# Antibody Fv variants against a TRASH domain-containing protein

The target was a TRASH domain-containing protein from unclassified Desulfobacteraceae, and the sequence used may represent a single domain. The site combined a strand flanked by charged residues with a neighbouring helix. All structures, and all gains, losses and neutral effects reported here, were computed rather than measured.

Target sequence: MIFLKLLFFGTAFFFGYRIVKPWLSKHISIHISNGNKEEIEDVMVKDPCCETYFPKRDGVYAHIRGQDFYFCSKECRDKYLETLK

Starting Fv: VH: EVQLVESGGALVQPGRSLRLSCAASGFTFSDYEMHWVRQAPGKGLEWVSGIKRSGRPKGYADSVKGRFTISRDNAKNSLYLQVNSLRAEDTALYYCVKDGPVEVGDYYIEGSMDYWGQGTLVTVSS VL: DIVMTQFPLSLPVTPGEPASISCRSSQSLSSTSGLTYLDWYLQKPGQSPQLLIYLVSNRFSGVPDRFSGSGSGTDFTLKISRVEAEDVGVYYCMQHFSEETFGQGTRLEIK

Predicted complex (target, then binder):
């Protein structure tokens, strides 16, 4: 029970940290933590355009105005970006 | 610093198989899609395959479908390409390639190949 | 598959002069978002390819501002305002609107 909670908290902080890094350009400061990165179980997320649920790691990524988004397809990402114009 | 180091290329006879590997470091490997791109000697670039973070393949070039299999091991920060039934036209330098994302205005989006390894040479000759 | 056609295939230039490389796609690379999925890569002699320009006109980190990209629809251009010796290599356009394909490459040489 305790290590499952630690995995959950570690995953949440690690995802937040990792997603912010791509925002900083080519020399994204990837935190190299040998041996502390655990394989994350896939999380279901909702596409903000079509509202379909899908595995996060299968998703199309975008960082949009300070927030991370995952889309079920490139077409959905492009439709969502269109609505922000 | 992003580093991609390929290995497993060799001189082999037609019909043989090889397993190409790519060791990734300097970034959180499991957060990024990856590609294999090849370059025949003196020729241009050819996309071979890509892979999602999940390990689900994004696809294969028609020239390699049914013969090549892309895979990844996120726990080992490694990308793989199983190359079967090799032909003379598969002779190439095989690059391990990281997918974006890249900044456009207020967005960061995927699709651009921002870091490339040095390649591993596969030579298919009788 | 989207076919990418580059011209010229060989481009000898005098140092300090401008250079222009064209790329044409067999279909539009533009999405409804306004994004156009066309990148340029440079492969210097003996080196791996490197990202130069992404999404038509955006310079990748560390790329000098003498490089610029433009175009729309199916026609794209990479320009170098003043060619330097370090610019020698093969330039590739690449589309990622659909399954990735590259142009044949344009070899830029100092004459």
């Amino acid at each position: 029970m305790i290590f499952l909670k630690l995995l959950f908290f570690g995953t949440a902080f690690f995802f937040g940290y990792r997603i912010v890094k791509p925002w900083l350009s080519k020399h994204i400061s990837i935190h190299i933590s040998n041996g502390n990165k655990e394989e994350i179980e896939d999380v279901m997320v909702k596409d903000p355009c079509c509202e379909t649920y899908f595995p996060k790691r299968d998703g199309v990524y975008a960082h949009i105005r300070g927030q991370d988004f995952y889309f079920c397809s490139k077409e959905c990402r492009d439709k969502y970006l269109e609505t922000l114009k | 610093e992003v580093q991609l180091v390929e290995s497993g290329g060799a001189l082999v006879q037609p019909g043989r198989s090889l397993r190409l590997s790519c060791a990734a470091s300097g970034f959180t490997f499991s957060d990024y899609e990856m590609h294999w791109v090849r370059q025949a000697p003196g020729k241009g670039l050819e996309w071979v395959s890509g892979i999602k973070r999940s390990g689900r393949p994004k696809g294969y070039a028609d020239s390699v479908k049914g013969r090549f299999t892309i895979s990844r091991d996120n726990a080992k920060n490694s990308l793989y390409l199983q190359v079967n039934s090799l032909r003379a036209e598969d002779t190439a330098l095989y690059y391990c390639v990281k997918d974006g994302p890249v900044e456009v205005g207020d967005y960061y989006i995927e699709g651009s190949m921002d870091y490339w390894g040095q390649g591993t040479l596969v030579t298919v000759s009788s | 598959d989207i076919v990418m056609t580059q011209f010229p295939l060989s481009l000898p230039v005098t140092p300090g002069e401008p250079a222009s490389i064209s790329c044409r796609s067999s279909q539009s690379l533009s999405s409804t978002s306004g994004l156009t999925y066309l990148d340029w890569y440079l492969q210097k002699p003996g080196q791996s390819p490197q990202l130069l320009i992404y999404l038509v006109s955006n310079r990748f980190s560390g790329v000098p501002d003498r490089f610029s990209g433009s175009g729309s629809g199916t026609d794209f251009t990479l320009k170098i305002s003043r060619v330097e010796a370090e610019d020698v290599g093969v330039y590739y356009c690449m589309q990622h609107f659909s399954e990735e394909t590259f142009g044949q490459g344009t070899r830029l040489e100092i004459k």

Numbering is sequential along each chain. Binder residues are marked HC (heavy chain) or LC (light chain), and unmarked residues belong to the target.

In the starting model, CDR-H2 met R57, D58 and G59. CDR-H3 ran along Y61–R65 and reached helix residues R77 and L81, while the light chain contacted the helix from K74 onward. This design was the first lead, and each variant was built on and compared with the current lead.

## 1. HC E110S, LC E100P

Predicted binding after HC E110S and LC E100P was worse than that of the current lead. The glutamate had packed against Y61 and hydrogen-bonded to its backbone, whereas the shorter serine bonded to R77 in a shifted pose. LC position 100 had no stable contact in either form. Losing Y61 may have mattered, but the proline's effect could not be separated.

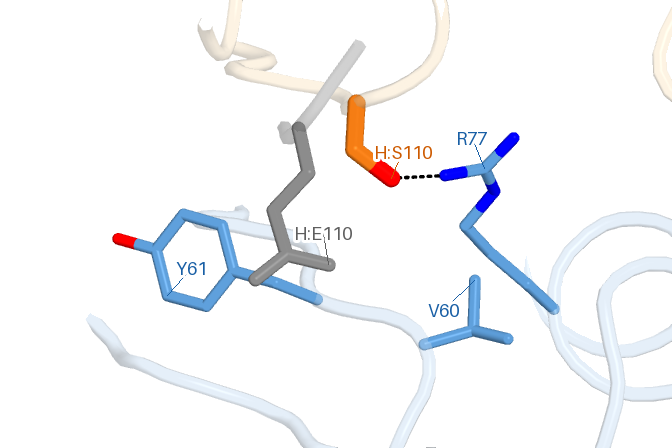
HC E110S near target V60, Y61 and R77, with the old side chain gray, the new one orange and target residues blue. These views use one predicted model apiece and draw its polar contacts as dashes; the text follows the consensus of the predictions, so the two can differ.

## 2. HC Y32K, HC E33S

The HC Y32K and HC E33S edits compromised predicted affinity. Position 32 of the heavy chain made no stable contact before or after, and the serine gave up a marginal contact with G59. As the pose moved, HC K52 lost its hydrogen bond to the D58 backbone, while HC R53 gained contacts with K56 and Y70. These mixed changes offered no clear explanation.

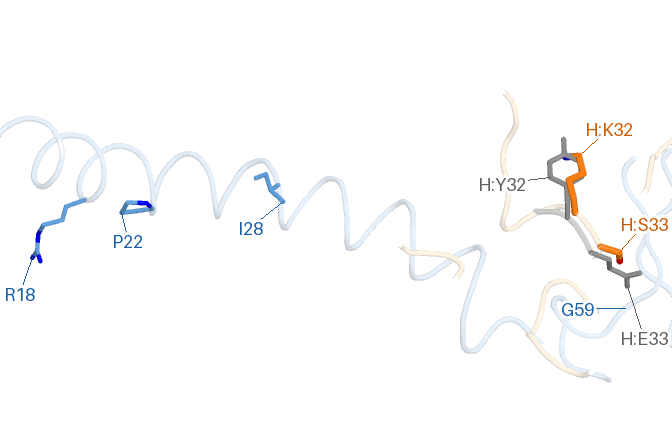
HC Y32K and HC E33S with target R18, P22, I28 and G59.

## 3. HC I109V, HC Y115L, LC F60W

With HC I109V, HC Y115L and LC F60W, the modelled interaction suffered. Valine still packed against R77, and the other positions stayed clear of the target. The smaller side chain may have covered the arginine's aliphatic stem less well, but the contacts did not account for the decline.

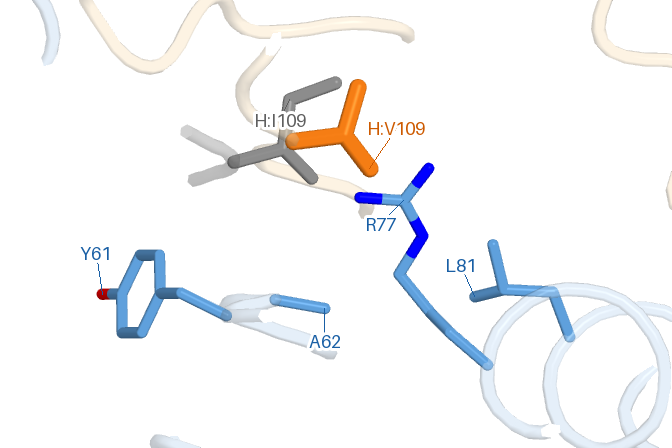
HC I109V with target Y61, A62, R77 and L81.

## 4. HC Y107G, HC Y115H

The HC Y107G and HC Y115H substitutions reduced predicted affinity. The ring of HC Y107 had rested on the hydrophobic pair I64 and L81, whereas glycine only grazed H63. The HC D106 salt bridge to R65 also disappeared. Since HC position 115 remained out of contact, uncovering the hydrophobic patch was the likelier cause.

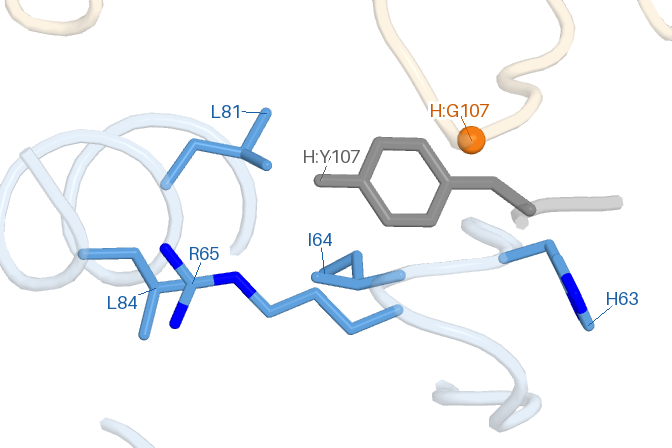
HC Y107G with target H63, I64, R65, L81 and L84.

## 5. HC E110S, LC S33D, LC Y37S

The variant carrying HC E110S, LC S33D and LC Y37S showed far poorer predicted binding. No reliable pose emerged, so new contacts could not be assessed. In the current lead, HC E110 had engaged Y61, LC S33 had met D78, L81 and K85, and LC Y37 had packed on K74 and D78 while hydrogen-bonding to R77 and D78. Serine probably lacked the reach to replace that tyrosine, although no edit was isolated.

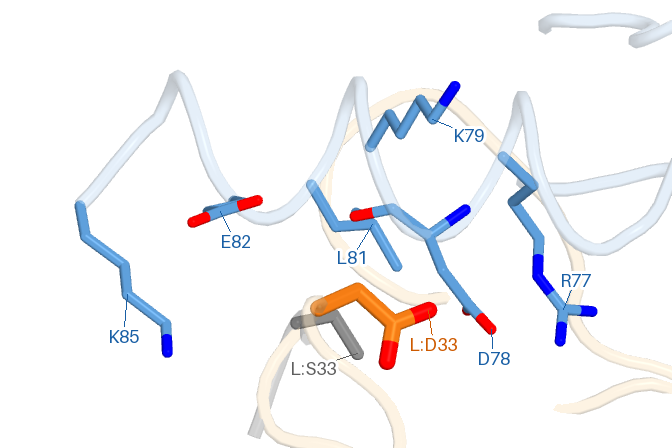
LC S33D, laid onto the earlier pose, with target R77, D78, K79, L81, E82 and K85.

## 6. HC Y107W, LC S61A

HC Y107W with LC S61A was predicted to be about affinity-neutral. Tryptophan covered I64 and L81 as tyrosine had, suggesting that either aromatic ring suited the patch. LC position 61 stayed away from the target, and a new hydrogen bond from LC T32 to E82 brought no evident net benefit. The current lead was retained.

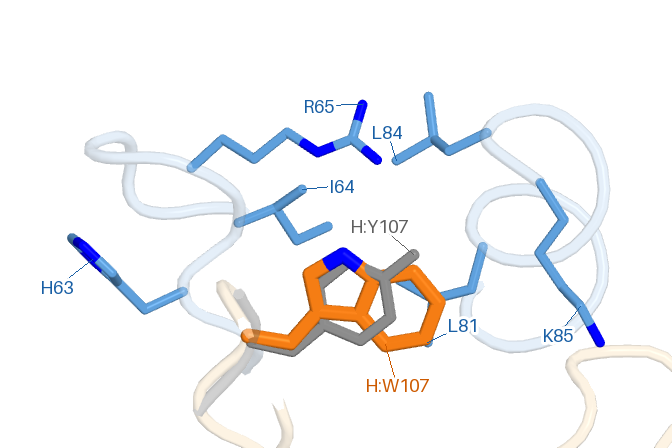
HC Y107W with target H63, I64, R65, L81, L84 and K85, with the old binder laid onto the new pose.

## 7. HC Y32N, HC R56K

After HC Y32N and HC R56K, predicted binding was better than that of the current lead. Lysine preserved the arginine's packing and salt bridge with D58, as suited another cation, and the asparagine made no stable contact. The pose shifted and LC Y37 stopped packing on D78, leaving the gain unexplained by contacts. Both edits were carried forward.

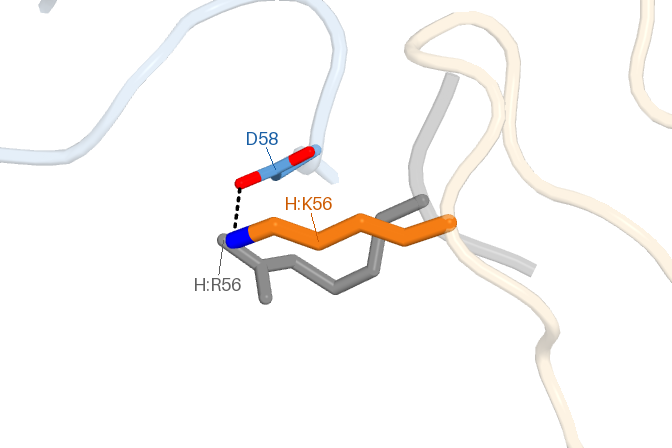
HC R56K beside target D58.

## 8. HC P101V, LC S33D, LC G34V

Together, HC P101V, LC S33D and LC G34V boosted predicted affinity. HC V101 kept the proline's packing on Y61. LC D33 exchanged the serine's contacts with D78 and K85 for marginal ones with E82 and K85. LC V34 packed on L81 and E82, where glycine had offered no side chain.

LC T32 also settled against D78 and E82, and LC Y37 regained its D78 packing, although LC S31 left D78 and HC D106 lost its backbone bond to R65. Fuller coverage of the helix plausibly outweighed these losses. All three edits entered the current lead.

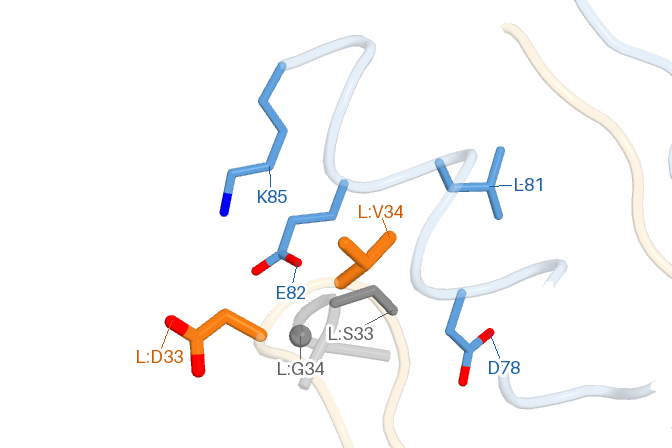
LC S33D and LC G34V with target D78, L81, E82 and K85, with the old binder laid onto the new pose.

## 9. HC R53P, HC S54D

With HC R53P and HC S54D, the modelled interaction suffered severely. Proline abandoned the arginine's packing on R57 and hydrogen bond to the G59 backbone. Aspartate formed a salt bridge with R57 but lost the serine's bonds to the R57 backbone and D58, and HC K52 no longer packed on D58. The new charge pair apparently could not offset the disruption of CDR-H2.

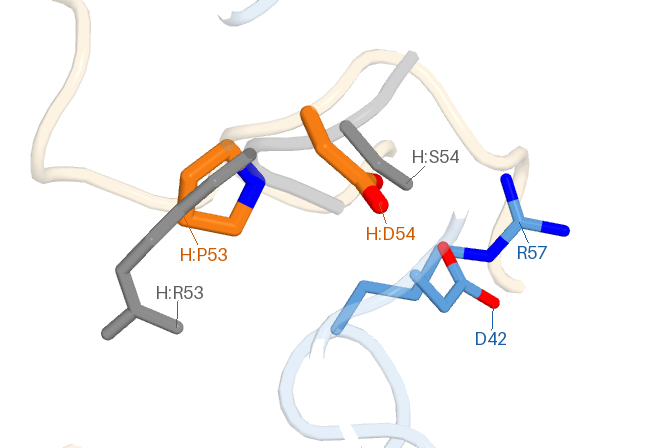
HC R53P and HC S54D with target D42 and R57, with the old binder laid onto the new pose.

## 10. HC I109Y, LC S61L

The HC I109Y and LC S61L substitutions greatly reduced predicted affinity. Tyrosine extended the isoleucine's R77 packing to A62 and L81, while LC L61 made no stable contact. However, the pose shifted, breaking the HC S54 backbone bond to R57 and the HC D106 salt bridge to R65. The ring may have been too bulky for the space between strand and helix.

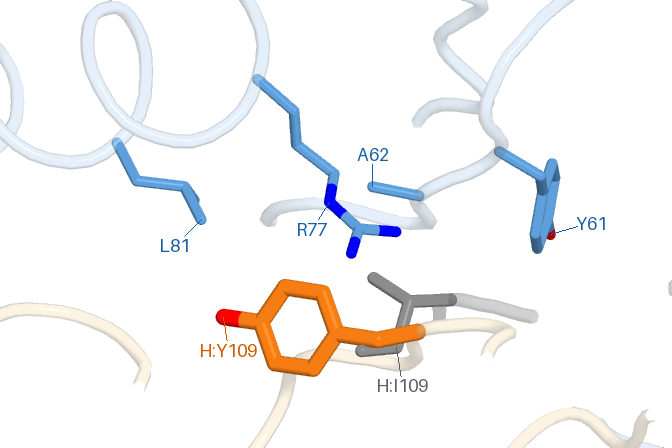
HC I109Y with target Y61, A62, R77 and L81.

## 11. HC R53L, HC Y108V, LC L35I

The HC R53L, HC Y108V and LC L35I variant showed poorer predicted binding. HC L53 still packed on R57, but its nonpolar side chain could not bond to the G59 backbone. HC V108 kept the backbone pairing with H63 without the ring's packing, and the same HC S54 and HC D106 bonds broke as in variant 10. Closer packing of LC I35 on D78 and L81, and of HC I109 on A62, apparently did not compensate.

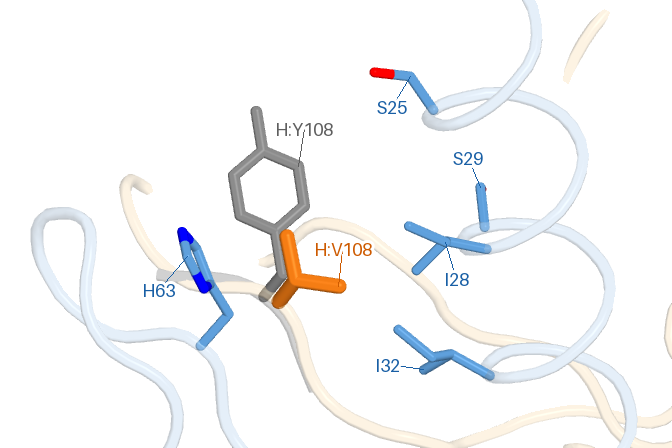
HC Y108V with target S25, I28, S29, I32 and H63.

## 12. HC E33F, HC E110S

HC E33F with HC E110S was predicted to be affinity-enhancing. The phenylalanine lightly touched R57, D58 and G59, where glutamate had only brushed G59. HC S110 retained the packing and hydrogen bond to Y61, added backbone pairing with it, and bonded to R77. HC R53 gained contacts with K56 and Y70, while bonds from HC K52, HC S54 and HC D106 to D58, R57 and R65, respectively, were lost.

In variant 1, the same serine had reached R77 but not Y61, so its value probably depended on the surrounding residues. Both edits joined the current lead.

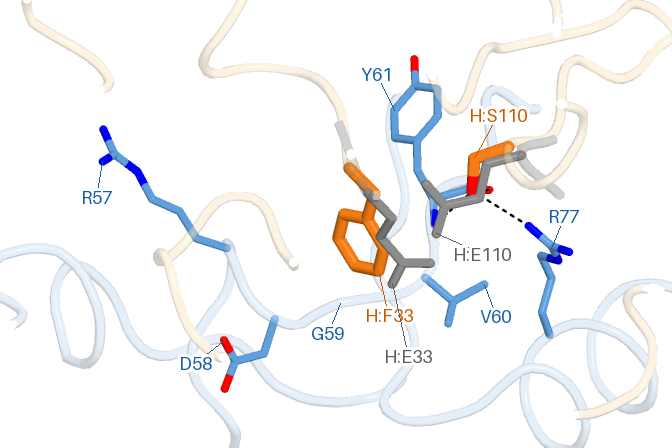
HC E33F and HC E110S with target R57, D58, G59, V60, Y61 and R77.

## 13. HC D106M, HC S110L, LC F97L

Predicted binding after HC D106M, HC S110L and LC F97L fell far below that of the current lead, and the complex could not be modelled with confidence. HC D106 had only skimmed H63 and R65, and LC F97 had only skimmed K74. HC S110 had linked Y61 with R77, so replacing its small hydroxyl-bearing side chain with leucine was the most plausible cause.

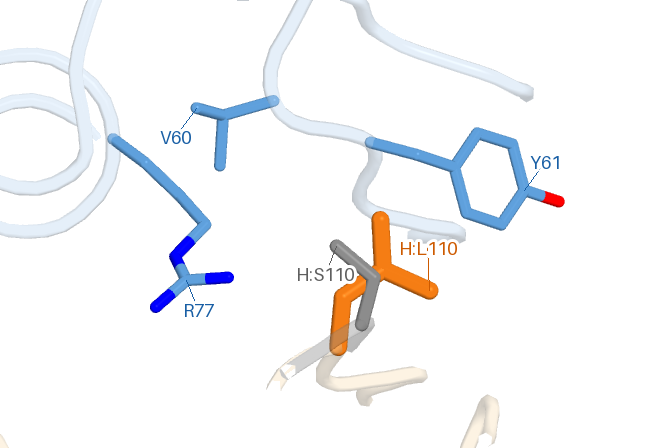
HC S110L with target V60, Y61 and R77.

## 14. HC R53W, HC K56L, LC Y37R

The HC R53W, HC K56L and LC Y37R edits severely compromised predicted affinity, leaving no dependable pose. HC R53 had bonded to the backbone of K56, R57 and G59 and packed on R57 and Y70, whereas HC K56 had been only marginally in contact with D58. Tryptophan was unlikely to reproduce the arginine's network, and LC R37 may have been repelled by K74 and R77, which the tyrosine had engaged.

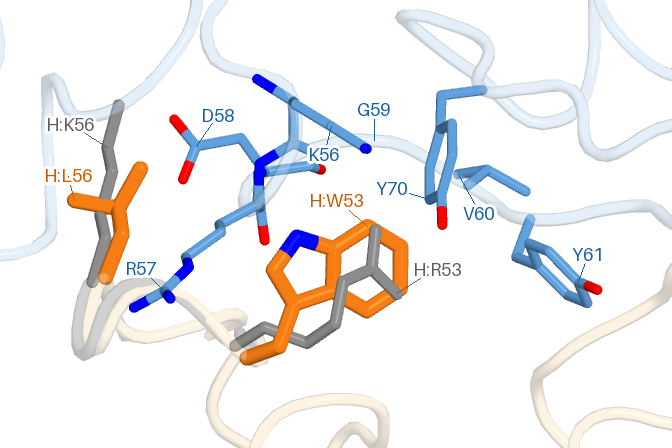
HC R53W and HC K56L, laid onto the earlier pose, with target K56–Y61 and Y70.

## 15. HC K52Q, LC T32S

With HC K52Q and LC T32S, the modelled interaction suffered greatly. Glutamine still packed on D58 but lacked a complementary charge. Without the threonine's methyl group, LC S32 only grazed D78 and E82 instead of packing on D78, K79 and E82. HC R53 also traded its bond to the K56 backbone for one to R57. Either conservative-looking edit could have been responsible.

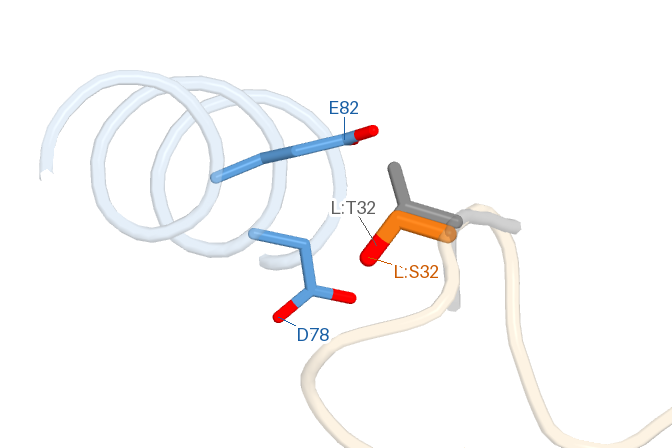
LC T32S with target D78 and E82, with the old binder laid onto the new pose.

## Final design and requirements of the site

Variant 12 was the best overall, with a confidently modelled interface and far better predicted binding than the starting Fv. It carried HC Y32N, HC E33F, HC R56K, HC P101V, HC E110S, LC S33D and LC G34V.

Final Fv: VH: EVQLVESGGALVQPGRSLRLSCAASGFTFSDNFMHWVRQAPGKGLEWVSGIKRSGKPKGYADSVKGRFTISRDNAKNSLYLQVNSLRAEDTALYYCVKDGVVEVGDYYISGSMDYWGQGTLVTVSS VL: DIVMTQFPLSLPVTPGEPASISCRSSQSLSSTDVLTYLDWYLQKPGQSPQLLIYLVSNRFSGVPDRFSGSGSGTDFTLKISRVEAEDVGVYYCMQHFSEETFGQGTRLEIK

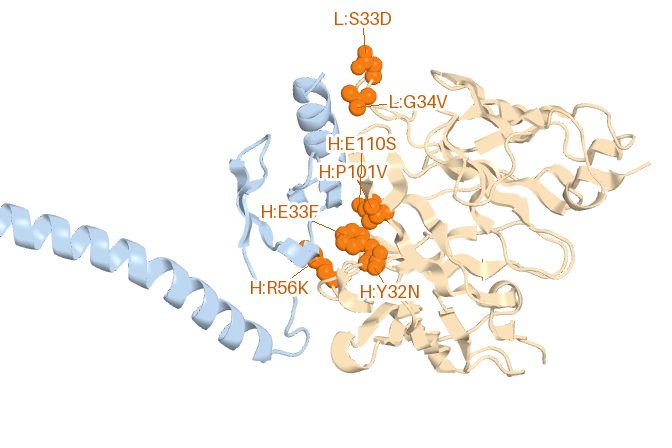
The final complex, with the target pale blue, the binder pale orange and side chains differing from the start as orange spheres.

Edits were always tested in combination, so individual preferences remained inferences. At K56–G59, the predictions favored HC R53 as a long hydrogen-bond donor to the target backbone, with HC K52 and HC S54 beside D58. Along the strand, they favored HC V101 against Y61, HC Y108 against H63, and a small polar HC S110 bridging Y61 and R77. HC position 107 suited an aromatic ring over I64 and L81, and HC position 109 a medium aliphatic side chain against R77.

On the helix, the predictions favored LC Y37 for both packing and hydrogen bonding, with compact, branched LC T32 and LC V34 covering D78–E82. LC D33 formed a salt bridge with K85 in the final model, although it also lay near the like-charged E82.

The predictions disfavored variants that replaced HC R53 or LC Y37, removed the ring at HC position 107, put tyrosine or leucine at HC positions 109 or 110, respectively, or combined loss of the HC K52 charge with trimming LC T32. Added contacts did not reliably help when existing ones were lost.